The target was a bacterial RNA polymerase sigma factor, a type of protein that directs the polymerase to promoters. The site was a helical surface on which a largely nonpolar patch was bordered by acidic side chains and a lysine.

Target sequence: MKLEEEKELVERAKKYPEAFGELYDIYYSKIFGYILKRVADIEIAQDITSETFLKALKNLWSFRWRNIPFSSWLYRIASNEIANFFRKKKPTISIDKIAEPISNSDLLNEIIEVQELLKRHNDFLVLQKEITKLSFKYQEVIVLRFFEKKQIKEIAEILGKKEGTIKSLLHRGIKELAKFMPPDRA

Starting sequence of the 70-residue minibinder: GKEEEARKQDTFLDVLFPFIEAKHFVREKKLPKEKTERVKARLQAALDANAPNIAPEDIATLERYLASIQ

Co-folded model of the target and the binder:
């Protein structure tokens, strides 16, 4: 769908909520697929997907194009619902407020290494299982970057974090993932 | 001021959303006519149960949406 057609449809659905069904049809597979990669259970993913789209419908009146793209707004709602599902009574730690400097060349090399690991592992369920062993914050950024193919800027918009924070989380998350899926050793 | 109007809108959206899901599911799975009618009967029952709390124009919208599920 062209951006202008999507904008018209979103604005129509604000006035006529029944038009939201067209947005649901357009985005269902992408949002469900993302959630399924995060929770690894079809019935749980179905429930979280329904809650995500219901919240999108009920809050569509507040969506503004100048703030984030519509697809990113849906991913933001989905990510919040996934977080709610995994909520444990853990204290909130403000470690994400501290930007850790990382050179872009170092991050690029690490991304290339993960892409090669993914090529060697052709069983999606095995890869998904290893990713679920990571702490929650690493799972988010790795799934969005490598399975949803989102660029760092969009991930920052989806998660409501600075780009520097996303780069730091990816760097640390890739290192943690490599511990579970080491490359071939000489 | 109009908490009742806000409540009726919220009820309308709560009923509408399962209609949207059902229309998508019926089409995606190419549900047989008999199963489709069973789904629509459940949706109609939900509409009937909530109708006192939904504005008349929104009831008409829900009826048209239900008829479009096939």
């Amino acid at each position: 769908m062209k951006l202008e057609e999507e904008k018209e449809l979103v604005e129509r659905a604000k006035k006529y909520p029944e038009a939201f069904g067209e947005l649901y049809d357009i985005y269902y597979s992408k949002i469900f697929g993302y959630i399924l990669k995060r929770v690894a259970d079809i019935e749980i993913a179905q429930d979280i997907t329904s809650e995500t789209f219901l919240k999108a419908l009920k809050n569509l009146w507040s969506f503004r194009w100048r703030n984030i793209p519509f697809s990113s707004w849906l991913y933001r709602i989905a990510s919040n619902e996934i977080a709610n599902f995994f909520r444990k009574k853990k204290p909130t730690i403000s470690i994400d407020k501290i930007a850790e400097p990382i050179s872009n060349s170092d991050l690029l090399n690490e991304i290339i290494e993960v892409q090669e690991l993914l090529k060697r592992h052709n069983d999606f369920l095995v890869l998904q299982k290893e990713i679920t062993k990571l702490s929650f914050k690493y799972q988010e950024v790795i799934v969005l970057r490598f399975f949803e193919k989102k660029q760092i800027k969009e991930i920052a918009e989806i998660l409501g974090k600075k780009e520097g924070t996303i780069k730091s989380l990816l760097h640390r998350g890739i290192k943690e993932l490599a511990k579970f899926m080491p490359p071939d050793r000489a | 001021g109009k908490e009742e109007e806000a409540r009726k809108q919220d009820t309308f959206l709560d009923v509408l959303f399962p209609f949207i899901e059902a229309k998508h599911f019926v089409r995606e799975k190419k549900l047989p006519k008999e199963k489709t009618e069973r789904v629509k009967a459940r949706l109609q029952a939900a509409l009937d149960a909530n109708a006192p709390n939904i504005a008349p124009e929104d009831i008409a919208t829900l009826e048209r949406y239900l008829a479009s599920i096939q």

All structures and binding outcomes described here were computed, and none was measured. Each variant was made from the running best, initially the starting design, and compared with it.

At the start, binder helix 1 supplied most of the interface. Its Phe12, Leu13 and Leu16 gathered around target Pro17, while its Phe17 and Ile20 covered the nonpolar centre of the site. Binder Asp10 and Asp14 formed salt bridges with target Lys58, binder Glu21 hydrogen-bonded to target Ser50, and binder His24 and Arg27 both engaged target Asp25. From helix 3, binder Thr61 and Tyr65 rested against target Glu18.

Under Phe17→Trp, the interface with the target was predicted to become weaker. In the middle of helix 1, binder Phe17 had lain against target Tyr24, Ser50, Phe53, Leu54 and Leu57. Tryptophan kept these neighbours, reached target Phe20 and formed a hydrogen bond with target Ser50, but binder Glu21 lost its contact with target Tyr24. The larger ring may have crowded a space that phenylalanine already filled well, at a cost that the added contacts did not repay.

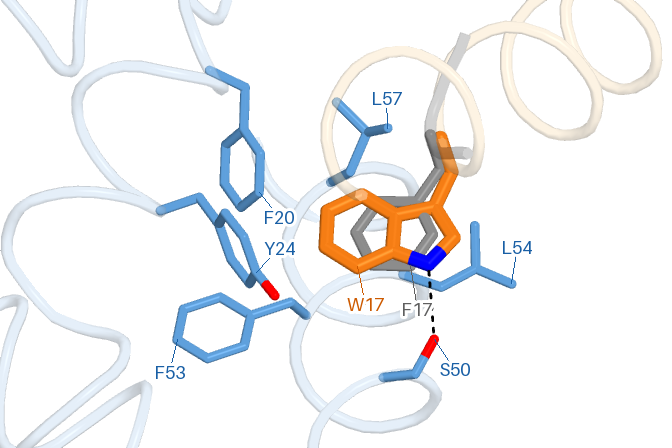
Binder Phe17→Trp among target Phe20, Tyr24, Ser50, Phe53, Leu54 and Leu57, with the old side chain in gray, the new one in orange and target residues in blue. Here and below, any dashes link polar atoms that lie close in one sampled model; only those that persist from model to model count as bonds in the text.

The computed binding outcome for Arg27→Tyr, compared with the running best, was a large loss. Binder Arg27, near the end of helix 1, had formed a salt bridge with target Asp25, and the variant could not be placed reliably on the target. A neutral ring cannot replace arginine's attraction to a carboxylate, which suggested that this charge pair helped to hold the helix in position.

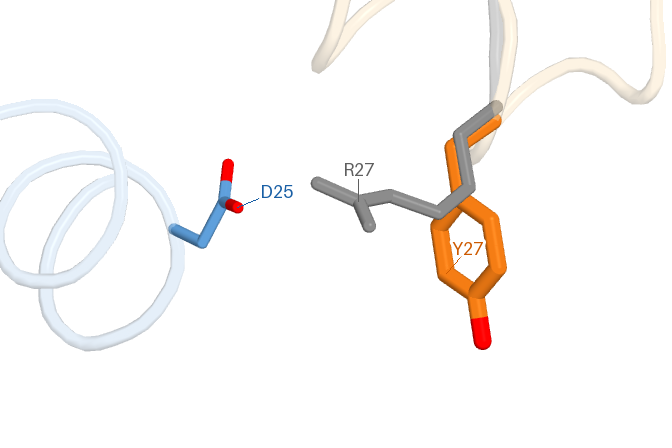
Binder Arg27→Tyr beside target Asp25.

Predicted affinity after Ile20→Trp + Thr61→Asn was sharply reduced. Binder Ile20 had fitted against target Phe20, Gly21 and Tyr24, whereas tryptophan touched target Glu18 and Gly21. In helix 3, binder Asn61 hydrogen-bonded to target Glu18, which lost its contact with binder Leu16. A glycine leaves a shallow hollow on a helix, and the one at target Gly21 may have suited isoleucine better than a broad indole, although this variant did not separate the two substitutions.

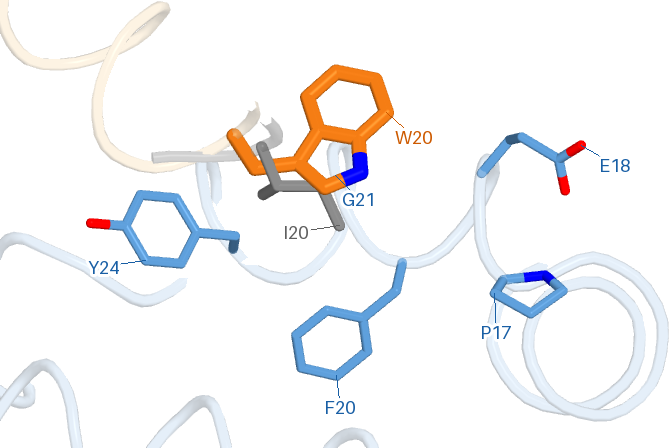
Binder Ile20→Trp with target Pro17, Glu18, Phe20, Gly21 and Tyr24.

Relative to the running best, Phe17→Arg + His24→Phe was expected to bind far worse. Binder His24 had touched target Tyr24 and Tyr28 and hydrogen-bonded to target Asp25. No dependable bound arrangement emerged for the variant. Arginine would have brought a charge into the nonpolar seat of binder Phe17, and phenylalanine could not have supplied the histidine's hydrogen bond, so either substitution or both could have been responsible.

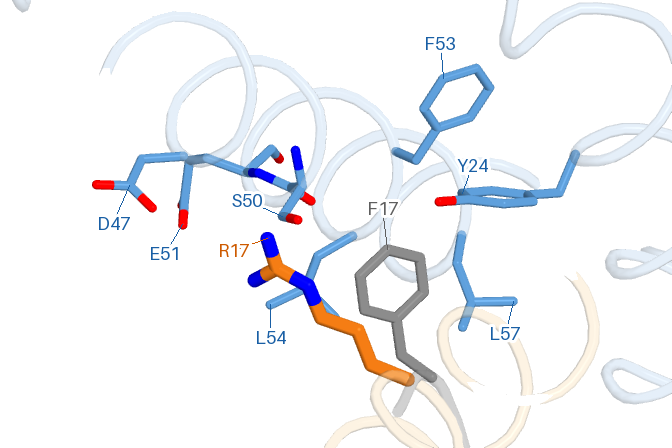
Binder Phe17→Arg, with the variant superimposed on the earlier design's pose, among target Tyr24, Asp47, Ser50, Glu51, Phe53, Leu54 and Leu57.

Variant Lys33→Pro + Ala46→Glu showed a gain in predicted affinity and became the running best. Both positions lay in binder helix 2, and neither had a persistent contact with the target before or after, so the contacts did not explain the gain. Proline can be favourable at the start of a helix and glutamate suits an exposed helical face, making an effect on the binder's own fold plausible. The substitutions were carried forward together, their separate contributions unknown.

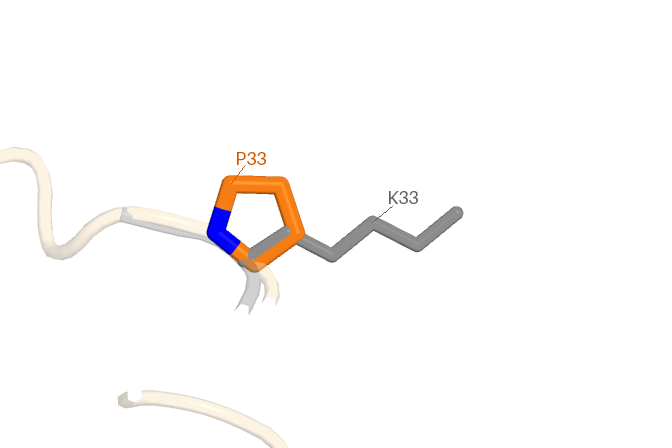
Binder Lys33→Pro, with no target residue near enough to be drawn.

With Glu21→Tyr + Arg27→Ile, the modelled interface became much weaker. Binder Glu21 had touched target Tyr24 and hydrogen-bonded to target Ser50, while binder Arg27 had paired with target Asp25. The variant adopted a different pose, with its Tyr21 against target Asp123, Val126 and Leu127 and its Ile27 only grazing target Met181. Removing both charged side chains from helix 1 may have left too little polar complementarity to specify the original site.

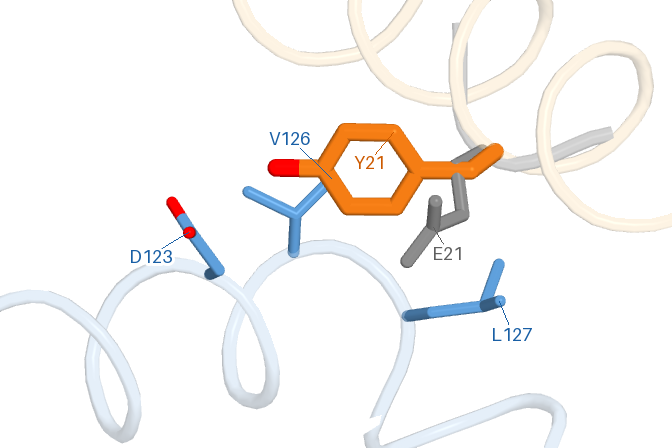
Binder Glu21→Tyr, with the old binder superimposed on the new pose, beside target Asp123, Val126 and Leu127.

For Leu31→Ala, the predicted binding outcome against the running best was a gain. Binder position 31 lay in the loop after helix 1, where neither leucine nor alanine made lasting contact with the target. Any benefit was presumably indirect, perhaps because a smaller side chain let the loop or its flanking helices settle more favourably. This variant became the running best, carrying Ala31 forward alongside Pro33 and Glu46.

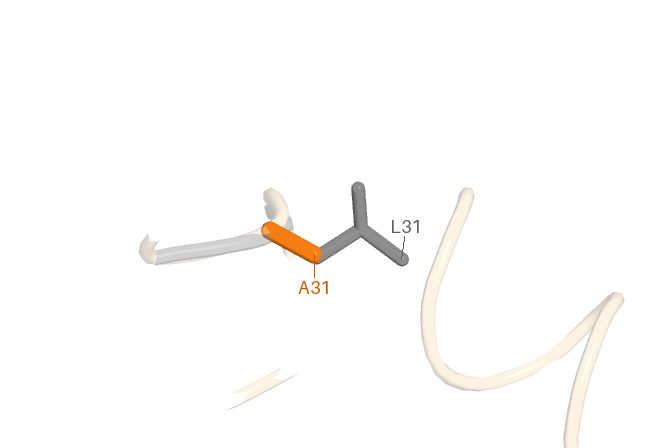
Binder Leu31→Ala, with no target residue within drawing range.

Computed affinity after Asp10→Arg was essentially unchanged, and the substitution was not retained. Binder Asp10, early in helix 1, had formed a salt bridge with target Lys58, whereas arginine found no stable partner on the target. Binder Asp14 also paired with that lysine, which may explain why the charge reversal was tolerated.

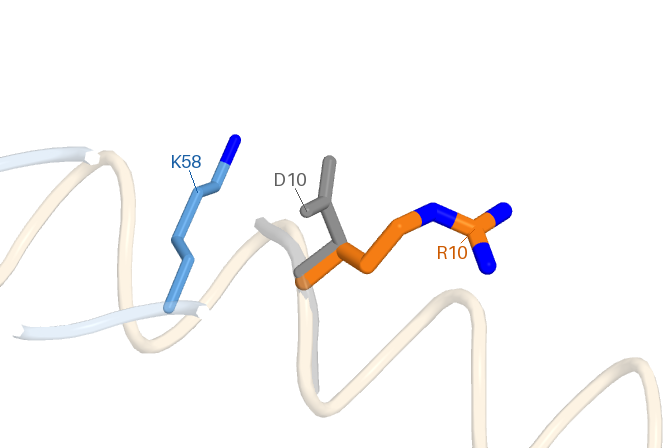
Binder Asp10→Arg near target Lys58.

Compared with the running best, Leu13→Tyr + Phe17→Leu was predicted to bind about equally well and was not adopted. Binder Tyr13 preserved the contacts of Leu13 with target Pro17, Leu57 and Lys58. Binder Leu17 still met target Ser50, Phe53 and Leu54 but no longer reached target Tyr24 or Leu57, while binder His24 gained packing against target Asp25. The patch apparently accepted another combination of sizeable hydrophobic side chains, although a gain at one position could have masked a loss at the other.

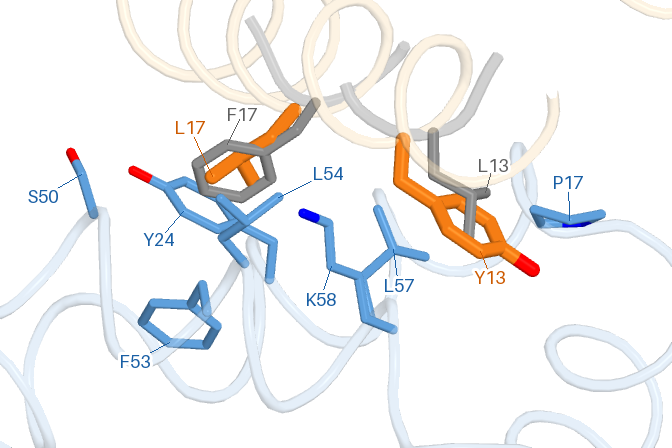
Binder Leu13→Tyr + Phe17→Leu with target Pro17, Tyr24, Ser50, Phe53, Leu54, Leu57 and Lys58.

Variant His24→Tyr, evaluated against the target, showed a large loss in predicted affinity. The new binder tyrosine still lay against target Tyr24 and Tyr28, but it merely touched target Asp25, to which histidine had been hydrogen-bonded. Aromatic packing alone therefore seemed insufficient here. The compact imidazole probably held a donor at a suitable distance from the carboxylate, a geometry that the longer phenol did not reproduce.

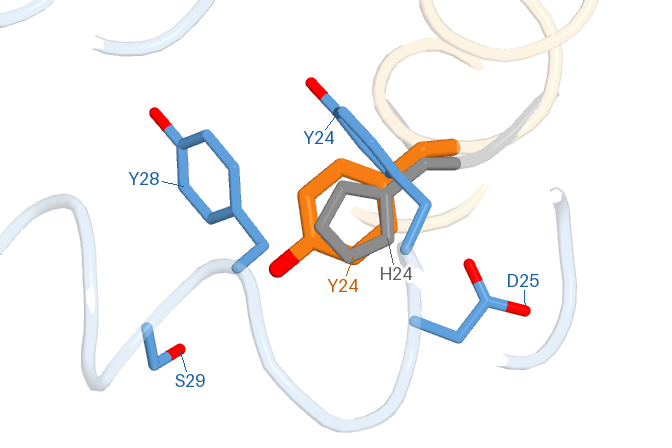
Binder His24→Tyr beside target Tyr24, Asp25, Tyr28 and Ser29.

Under Phe12→Arg, the predicted interface became neither clearly stronger nor clearly weaker, and the running best stood. Arginine maintained the contact that binder Phe12 had made with target Pro17 and added a salt bridge to target Glu18. At the margin of a site, water competes for charged groups, so the new pair may have done no more than offset the loss of the aromatic ring.

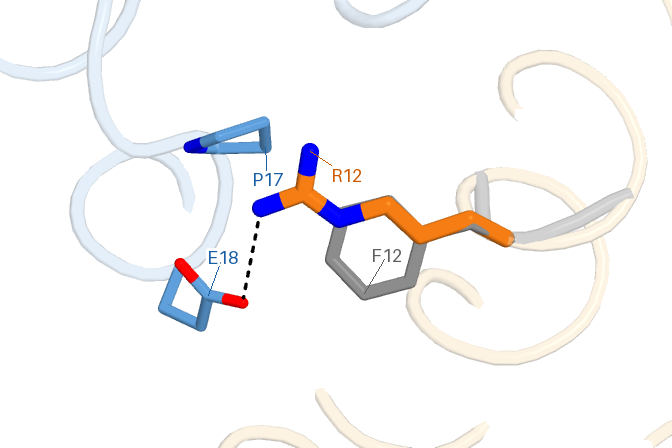
Binder Phe12→Arg with target Pro17 and Glu18.

The modelled binding outcome for Leu13→Ala was a large loss relative to the running best. Alanine remained in contact with target Leu57 and Lys58 but did not reach target Pro17, as binder Leu13 had. Together with the tolerated variant containing Tyr13, this suggested that the position needed enough bulk to span the gap between these parts of the target.

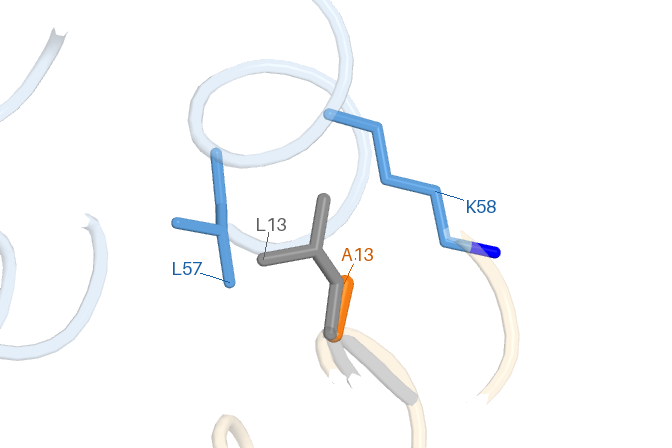
Binder Leu13→Ala, with the old binder superimposed on the new pose, beside target Leu57 and Lys58.

Predicted affinity after Ile20→Trp alone was greatly reduced. Whereas binder Ile20 had sat against target Phe20, Gly21 and Tyr24, the placement of this variant was uncertain. Tryptophan was thus damaging even without the earlier accompanying substitution at binder Thr61, supporting the inference that there was little spare room over target Gly21.

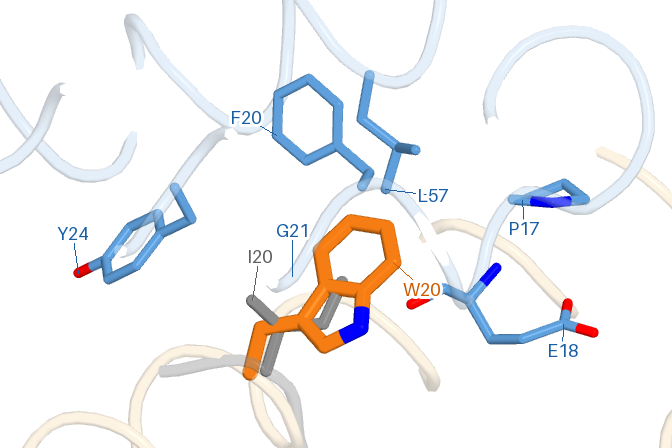
Binder Ile20→Trp, with the variant overlaid on the earlier design's pose, among target Pro17, Glu18, Phe20, Gly21, Tyr24 and Leu57.

Relative to the running best, Glu21→Asp was expected to bind much the same and was not carried forward. The shorter binder side chain gave up the hydrogen bond to target Ser50, but stayed against target Tyr24 and hydrogen-bonded to it instead. Either hydroxyl group appeared to be an adequate partner for a carboxylate at this position.

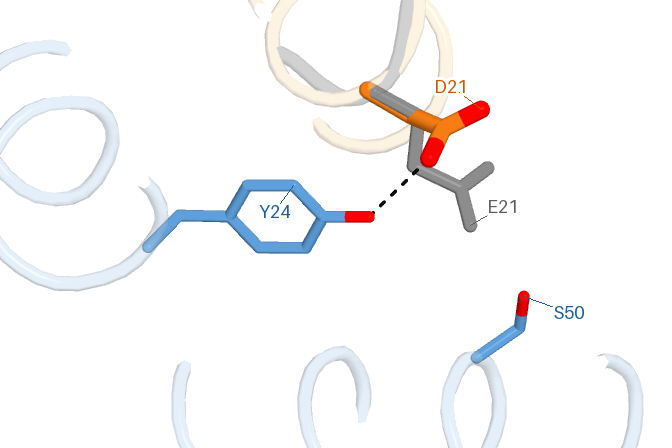
Binder Glu21→Asp with target Tyr24 and Ser50.

Variant Ile20→Pro + Arg27→Met gave a large loss in computed affinity. No well-defined complex was obtained, so the new contacts could not be assessed. Proline lacks a backbone amide hydrogen and may have distorted helix 1 where binder Ile20 had covered target Gly21, while neutral methionine could not have kept the salt bridge to target Asp25. The share of each substitution was unresolved.

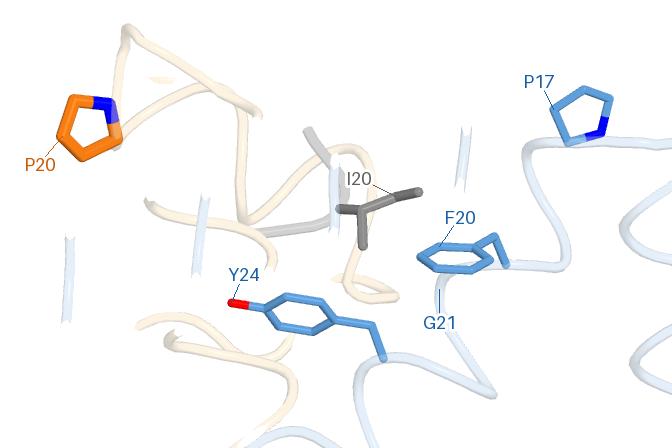
Binder Ile20→Pro, with the variant overlaid on the earlier design's pose, near target Pro17, Phe20, Gly21 and Tyr24.

Under Leu13→Arg + Ile20→Asn, the interface was predicted to weaken. Binder Arg13 kept leucine's contacts with target Pro17, Leu57 and Lys58, presumably through its aliphatic stem. Binder Asn20 touched only target Gly21, having lost the rings of target Phe20 and Tyr24. Reduced nonpolar packing was one likely cause, but the positive charge introduced near target Lys58 could also have contributed.

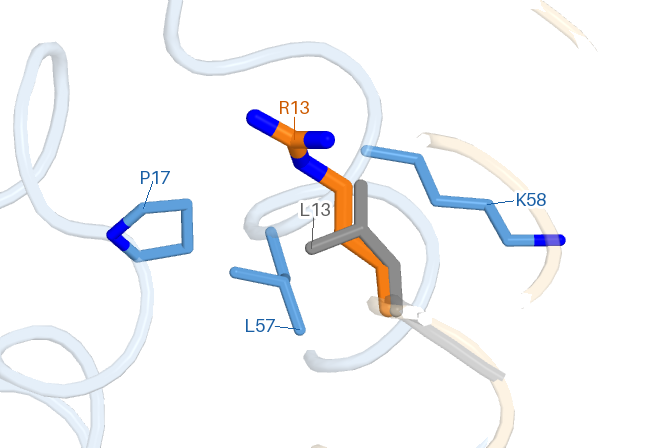
Binder Leu13→Arg with target Pro17, Leu57 and Lys58.

The predicted binding outcome for Glu21→Asn, set against the running best, was a loss. Binder Asn21 lost glutamate's hydrogen bond to target Ser50, and it both touched and hydrogen-bonded to target Tyr24. The tolerated aspartate had done the same, so the contacts did not account for the difference. Because asparagine and aspartate are similar in size, the comparison pointed to a preference for negative charge.

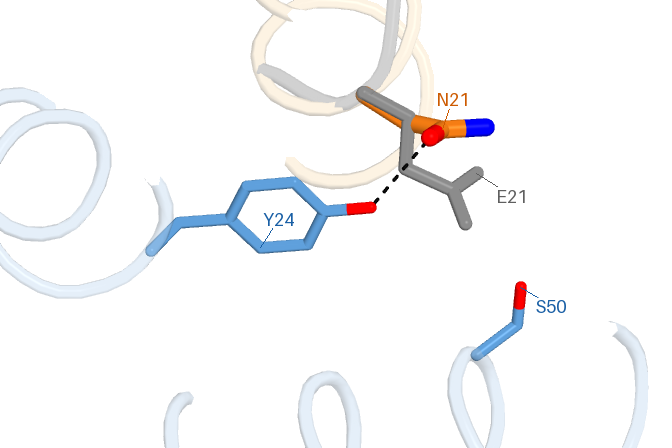
Binder Glu21→Asn with target Tyr24 and Ser50.

The best design overall carried Leu31→Ala + Lys33→Pro + Ala46→Glu and was predicted to bind far better than the starting design. Its interface was modelled with confidence, preserving the original contacts and adding one between binder Phe25 and target Tyr28. None of the substituted residues made a sustained contact with the target.

Final sequence: GKEEEARKQDTFLDVLFPFIEAKHFVREKKAPPEKTERVKARLQAELDANAPNIAPEDIATLERYLASIQ

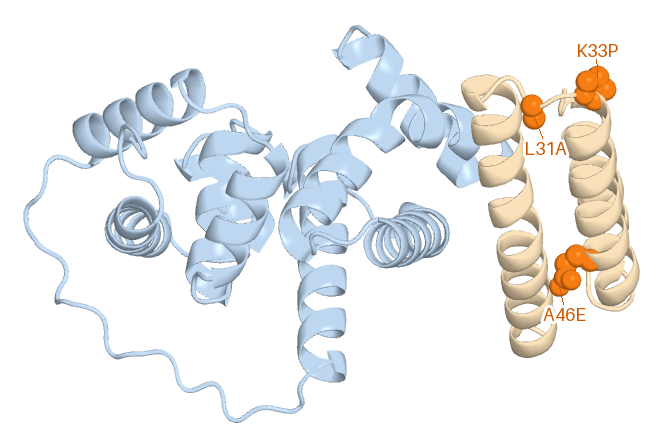
The whole final complex, with the target in pale blue, the binder in pale orange and the side chains of binder Ala31, Pro33 and Glu46 as orange spheres.

Taken together, the predictions favoured a binder helix with a hydrophobic centre at positions 13, 17 and 20. Position 13 needed a side chain long enough to reach target Pro17, such as leucine. Phenylalanine suited position 17, with leucine tolerated there alongside binder Tyr13, and no variant replacing isoleucine at position 20 matched it. Around this centre, the predictions favoured an acidic residue at binder position 21 near target Tyr24 and Ser50, and binder His24 and Arg27 facing target Asp25. Binder positions 10 and 12 were more permissive, each accepting arginine.

The predictions argued against tryptophan at binder position 17 or 20, alanine at 13, asparagine at 21 and tyrosine at 24 or 27. On the weaker evidence of paired substitutions, they also disfavoured arginine at 17 and proline or asparagine at 20. They favoured preserving the contact face of helix 1 and seeking gains in the adjoining loop and helix 2.